# Substitutions in a minibinder against a DUF4178 domain-containing protein

The target was a DUF4178 domain-containing protein from Bacteroidota.

Target sequence: MKVVKDGNININLIVEGEGLGELKFGLQREDVTSLLGEPDEKESFSYTESEEDETESWHFDELELSLGFDKEDDWRLVTIAITSADYQFLDFTPIGLSKEEFKSKLKDKGVDDLGFDDLSSSENPSHELIFSDKLGMNFWFDEDSLSEVQWSPHFIDDDTVKWPELK

Starting binder sequence: MSEEEEELVLRFGKNFGRLVMFTEQMLLKRLRKEMKKMDEEQLEVLLEFFEKNNVPYREALIKAIKERLEEVRQ

Co-folded model of the target and the binder:
Amino acid sequence: MKVVKDGNININLIVEGEGLGELKFGLQREDVTSLLGEPDEKESFSYTESEEDETESWHFDELELSLGFDKEDDWRLVTIAITSADYQFLDFTPIGLSKEEFKSKLKDKGVDDLGFDDLSSSENPSHELIFSDKLGMNFWFDEDSLSEVQWSPHFIDDDTVKWPELK
Amino acid sequence: MSEEEEELVLRFGKNFGRLVMFTEQMLLKRLRKEMKKMDEEQLEVLLEFFEKNNVPYREALIKAIKERLEEVRQ
Repeated sequence: MKVVKDGNININLIVEGEGLGELKFGLQREDVTSLLGEPDEKESFSYTESEEDETESWHFDELELSLGFDKEDDWRLVTIAITSADYQFLDFTPIGLSKEEFKSKLKDKGVDDLGFDDLSSSENPSHELIFSDKLGMNFWFDEDSLSEVQWSPHFIDDDTVKWPELK
Repeated sequence: MSEEEEELVLRFGKNFGRLVMFTEQMLLKRLRKEMKKMDEEQLEVLLEFFEKNNVPYREALIKAIKERLEEVRQ
């Protein structure tokens, strides 16, 4: 179990469409700072090179956790990524599984919409992505070992995010 | 289309393809918003870029661009 700040927050469980334990999609940057403290690193990026599409990524090194916030969504938390085997998804630990072990775990849970991209190159010869639109989740594999999980909120329609309810 | 305008579209394509933290649905939402600002020639340049480059969700990105092209061509 990962305990952050004063031990009041539980962030062990990856929950599709919702967040990471008590860390929910839709939280503002200030809310996240209140829960986790300051990140070790912040990065900004603009894919149009304009101030209208700015994104900001926060990295928490000890937690092996990265958070994405988007200006287009009023600086709300829209993406979470983890690389540590300390995090659970459903009833298993995804980090470290092979592609075959992972697919078997998801098949046992009734997930049947897995997509696949092979992003291997000469510089990174075993770099692959398994993803599910139903889950809204990405599972990255390096050398046939699950190395990173990323996920986002569900969508009501193509343009409308289904934000979790905040208490 | 001018060389300068084509370069802007290619730069957008390159930068967009590097948004590796986003899931497919989040990327598609942004792509659809940006494609509304593009004319047919710009969309064709963008389509060719993703056809030639190995990026995450490449098939879904290509499909979305083709759908937008059909809309613009009507």

All structures and effects below came from predicting and comparing interfaces by computer, and none was measured.

## F22I and Q25Y

With F22I in a binder loop and Q25Y in helix 2, predicted affinity was far lower than for the starting design. F22 had lightly contacted target T55, D70, T79 and N138, while Q25 lay against target F155. The mutant could not be placed reliably, so its contacts offered no explanation, and the starting design remained the incumbent.

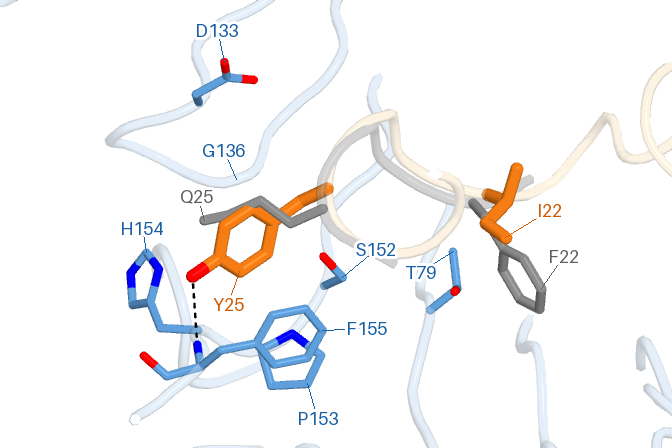
F22I and Q25Y near target T79, D133 and F155, with old side chains in gray, new ones in orange and target residues in blue. These views use one predicted model apiece and draw its polar contacts as dashes; a bond that most other predictions lack is treated as absent in the text.

## Q25S and K29G

Together, Q25S and K29G in helix 2 decreased predicted affinity sharply. S25 still met target F155 and added a hydrogen bond to target D133. Glycine, however, lost the lysine's salt bridge to target D73 and its packing against target F155 and D159. Those losses and glycine's poor helix propensity were plausible causes, although neither substitution was tested alone.

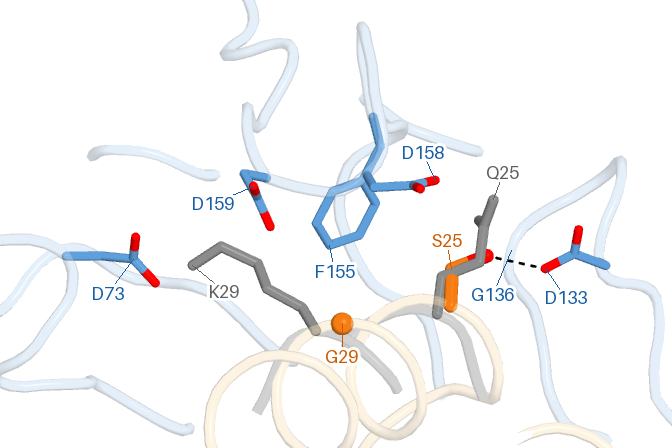
Q25S and K29G beside target D73, D133, F155 and D159.

## L8R and R30K

The predicted effect of L8R with R30K was positive, and this mutant became the incumbent. Position 8, in helix 1, had no persistent target contact before or after. In helix 2, K30 retained packing against target Y47 and salt bridges to target D70 and E72, losing the one to D73. Binder F22 gained contact with target D70 and a backbone hydrogen bond to target N138. Binder K33 also gained a hydrogen bond to target Y47, while binder T23 lost one to target S152. Lysine may have let its neighbors settle better, but the gain belonged to the pair.

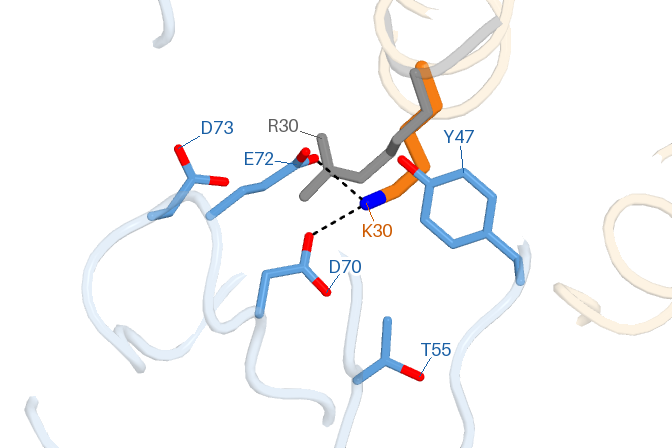
R30K among target Y47, D70, E72 and D73.

## R32K and E34H

Combining R32K and E34H in helix 2 left predicted affinity about the same, and neither was kept. Both arginine and lysine only grazed target D158. H34 preserved contact with target T48 and removed a negative charge near target D53, but binder K33 lost its hydrogen bond to target Y47, perhaps offsetting any relief.

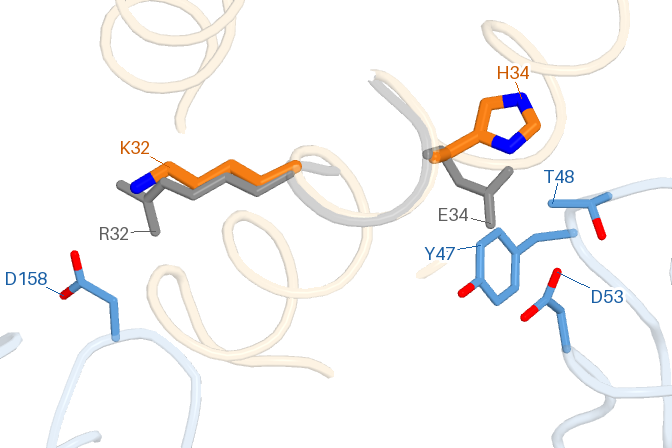
R32K and E34H with target T48, D53 and D158.

## T23V

The loop substitution T23V had an essentially neutral predicted effect and was set aside. Valine, similar in shape to threonine, rested against the same target residues, G136, W151 and S152, and also reached M137. The hydroxyl therefore seemed dispensable.

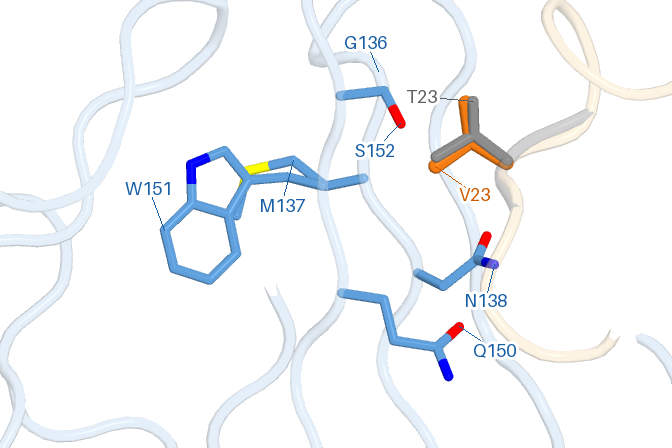
T23V beside target G136, M137, W151 and S152.

## Q25N

After Q25N in helix 2, predicted affinity hardly moved, so the incumbent stood. The shorter amide still reached target F155, and binder T23 recovered its hydrogen bond to target S152. Glutamine's extra length was apparently unnecessary.

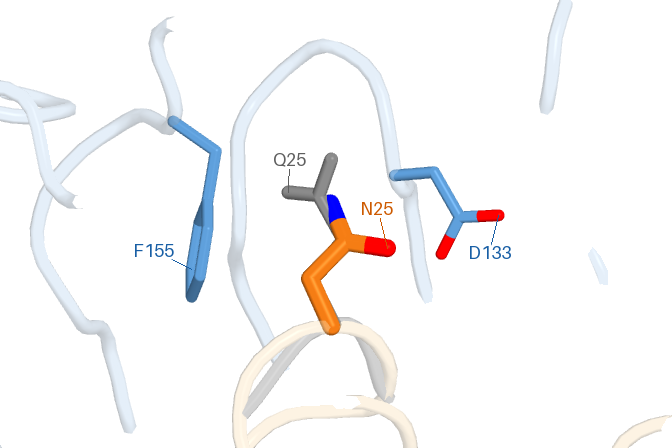
Q25N near target D133 and F155.

## F22V

F22V made predicted affinity much lower. In the binder loop, phenylalanine had lain against target T55 and D70. Valine kept the backbone hydrogen bond to target N138 but contacted target Y47 instead. Other contacts shifted too, with binder L19 losing target F45 and binder K33 losing its bonds to target Y47 and D53. A small, branched side chain probably could not fill the space occupied by the ring.

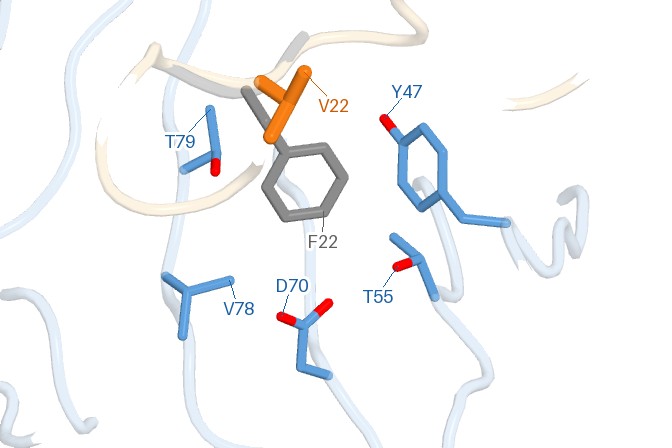
F22V among target Y47, T55, D70 and T79.

## R18L

With R18L in helix 1, predicted affinity stayed level, and arginine was retained. Either side chain leaned on target F45, suggesting that this contact relied on nonpolar atoms more than on charge.

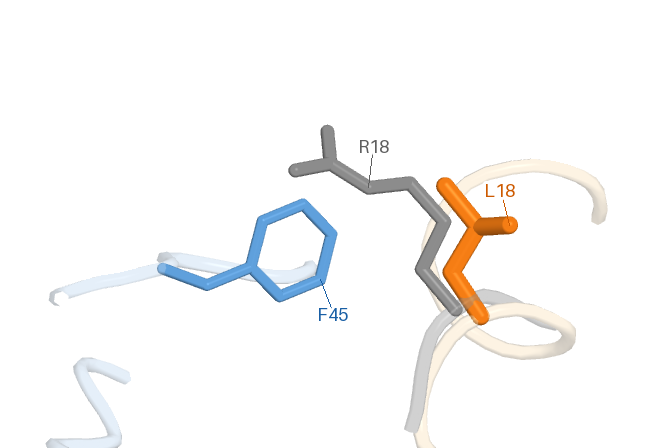
R18L next to target F45.

## M21L

M21L, in the loop, had a negative predicted effect. Methionine had fitted against the target strand residues S66, L67 and T79, whereas leucine made only glancing contacts, including target T79, A81 and Q150. The neighboring binder F22 also lost its backbone hydrogen bond to target N138. Since both side chains are hydrophobic, methionine's flexible, unbranched shape probably made the difference.

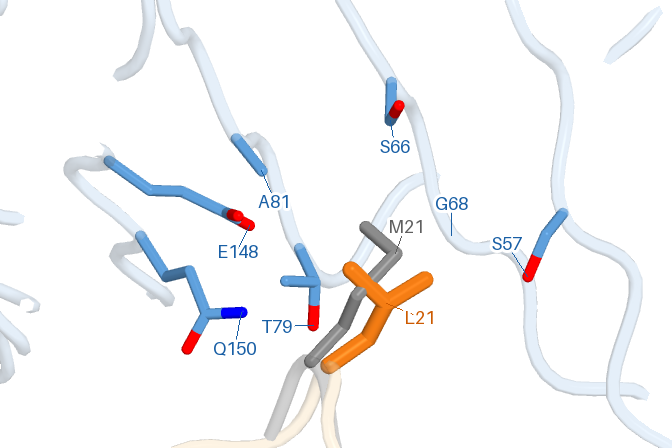
M21L near target S66, T79, A81 and Q150.

## T23Y

T23Y caused a large decrease in predicted affinity. Tyrosine formed hydrogen bonds to target S132 and D133 but gave up threonine's contacts with target W151 and S152. In the same loop, binder M21 lost target L67, and binder F22 lost its backbone bond to target N138. Given that valine was tolerated, the bulky ring probably displaced the loop at a cost the new bonds could not repay.

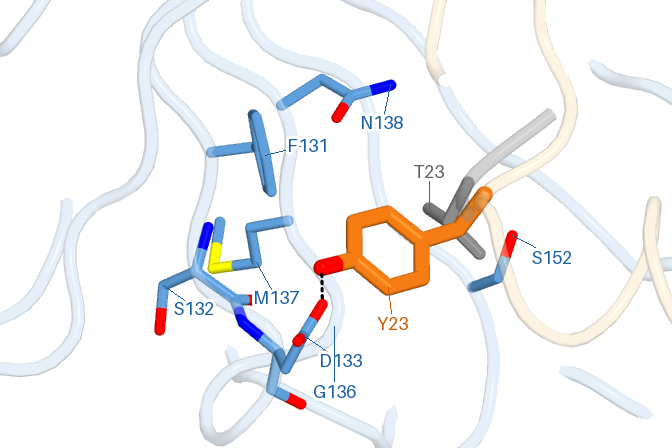
T23Y among target S132, D133, G136 and N138.

## R11P and R32M

When R11P and R32M were introduced together, predicted affinity was lower. R11 had formed a salt bridge with target E49, while proline merely brushed target Y47 and T48. Position 32 lost only a faint contact with target D158. Binder F16, L19 and M21 each lost packing as well. The missing salt bridge and a distortion of helix 1 by proline were plausible causes, though R32M could not be excluded.

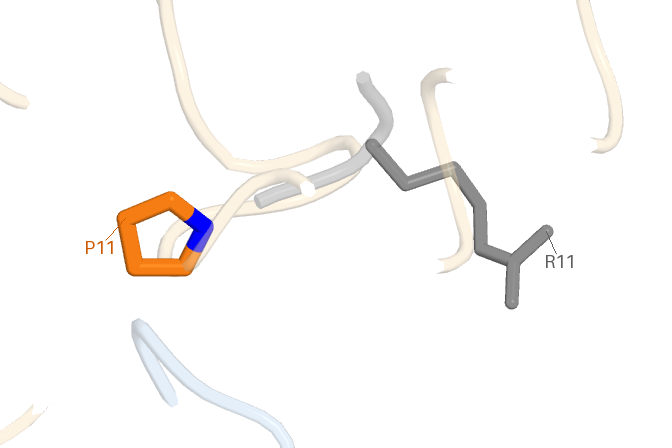
R11P, with the previous binder overlaid on the new pose and no target residue near enough to be drawn.

## K33N and E34W

The helix 2 pair K33N and E34W produced no appreciable change in predicted affinity and was not carried forward. Asparagine lost the lysine's hydrogen bond to target Y47 and salt bridges to target D53 and E72. Tryptophan kept contact with target T48 and reached target E52, which also formed a salt bridge with binder K37. The gains and losses may have cancelled.

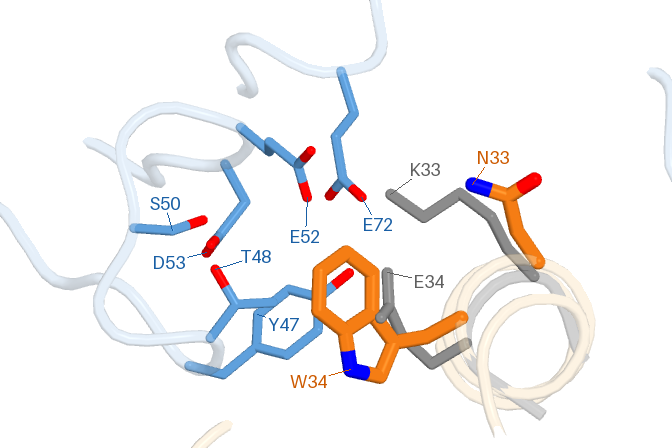
K33N and E34W beside target Y47, T48, E52, D53 and E72.

## F22Y

F22Y increased predicted affinity and joined L8R and R30K in the incumbent. Tyrosine preserved packing against target D70 and the backbone bond to target N138, traded target T55 for T79, and added a hydrogen bond to D70. Read alongside F22V, this suggested that the site favored an aromatic ring, with a further benefit from a hydroxyl able to pair with the carboxylate.

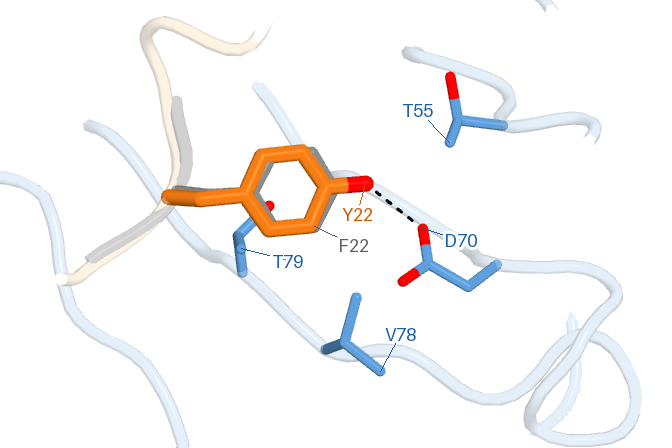
F22Y among target T55, D70, V78 and T79.

## R18M

For R18M, the predicted effect was negligible, and the incumbent was unchanged. Methionine lay against target F45, as arginine and leucine had, again implying that a stretch of aliphatic side chain sufficed.

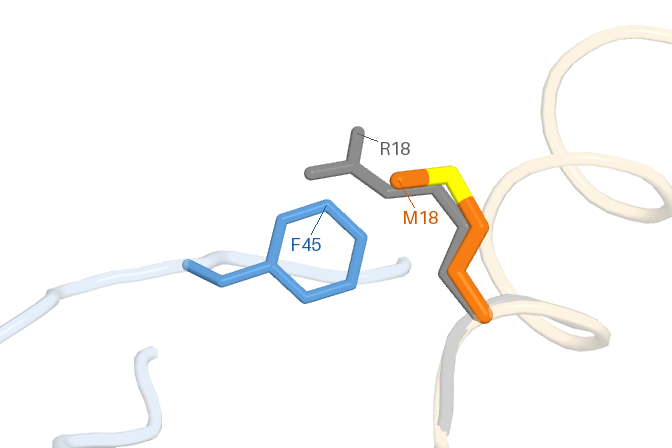
R18M next to target F45.

## F16A and E24A

F16A in helix 1, combined with E24A in helix 2, lowered predicted affinity. A16 retained little of the ring's contact with target Y47, and binder N15 and R18 both lost target F45. E24A removed a negative charge near target D133, which would ordinarily be expected to help. Lost aromatic packing was thus the likelier cause, but no mutant separated the two.

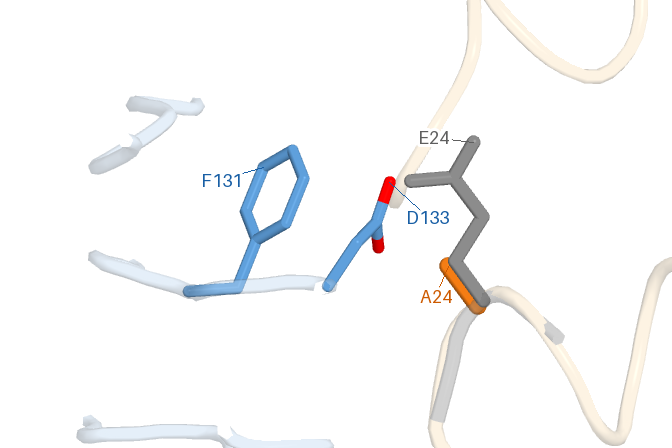
E24A near target F131 and D133.

## Y57H

With the loop substitution Y57H, predicted affinity was higher, making this mutant the incumbent. Histidine reproduced tyrosine's contacts with the target: a backbone hydrogen bond to D117, packing against L129 and F131, and a hydrogen bond to N138. The local contacts therefore did not explain the gain. The smaller ring may have allowed closer seating elsewhere, as binder M21, T23 and M26 gained contacts with target T79, G136 and S152, respectively.

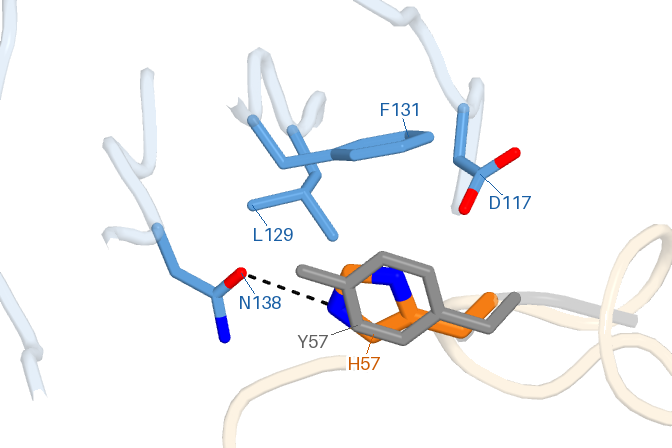
Y57H among target D117, L129, F131 and N138.

## P56M

P56M left predicted affinity much as it was, and proline stayed in the loop. Methionine kept contact with target W140 and exchanged target L119 for L129. Binder H57 lost L129 at the same time, so packing seemed merely redistributed.

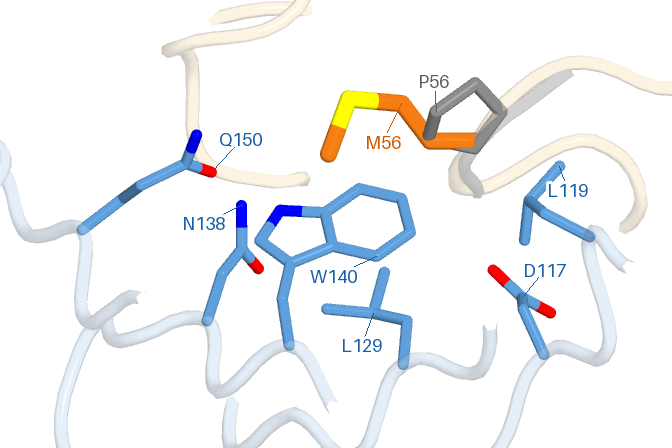
P56M beside target L119, L129 and W140.

## T23S

The predicted effect of T23S was close to neutral, and it was not adopted. Serine kept contact with target G136 but lost target W151 and S152. Together with the valine and tyrosine mutants, this suggested that compactness mattered more here than those particular contacts.

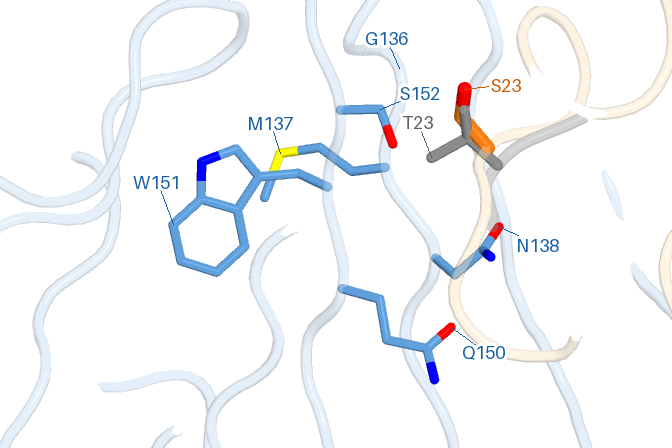
T23S near target G136, W151 and S152.

## The design with L8R, F22Y, R30K and Y57H

The best design overall carried these four substitutions, and its predicted affinity was far higher than that of the start, with a confidently modelled interface.

Final binder sequence: MSEEEEERVLRFGKNFGRLVMYTEQMLLKKLRKEMKKMDEEQLEVLLEFFEKNNVPHREALIKAIKERLEEVRQ

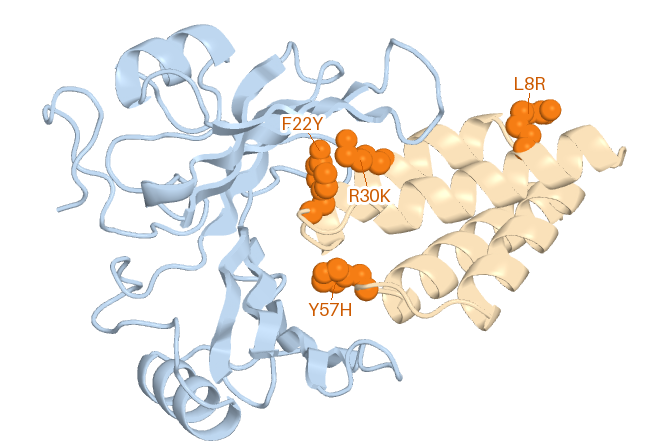
The whole final complex, with the target in pale blue, the binder in pale orange and the side chains that differ from the start as orange spheres.

## What the target wanted from a binder

The predictions were especially sensitive to the binder loop at positions 21 to 23. They favored flexible methionine at 21 against the target's strands, an aromatic ring at 22 able to donate a hydrogen bond to target D70, and a compact residue at 23. At position 57, they preferred histidine to tyrosine beside target L129, F131 and N138.

Evidence from paired substitutions was less direct. It favored positive side chains facing the target's acidic residues: binder R11 at target E49, binder K29 at target D73, and binder K30 at target D70 and E72. It also supported keeping binder F16 against target Y47. Binder positions 18, 25, 32 to 34 and 56 each accepted at least one alternative with little predicted change.

The predictions argued against leucine at 21, a small branched residue at 22 and a bulky ring at 23, and more tentatively against glycine or proline in the contacting helices. New hydrogen bonds appeared useful only when the surrounding fit was preserved.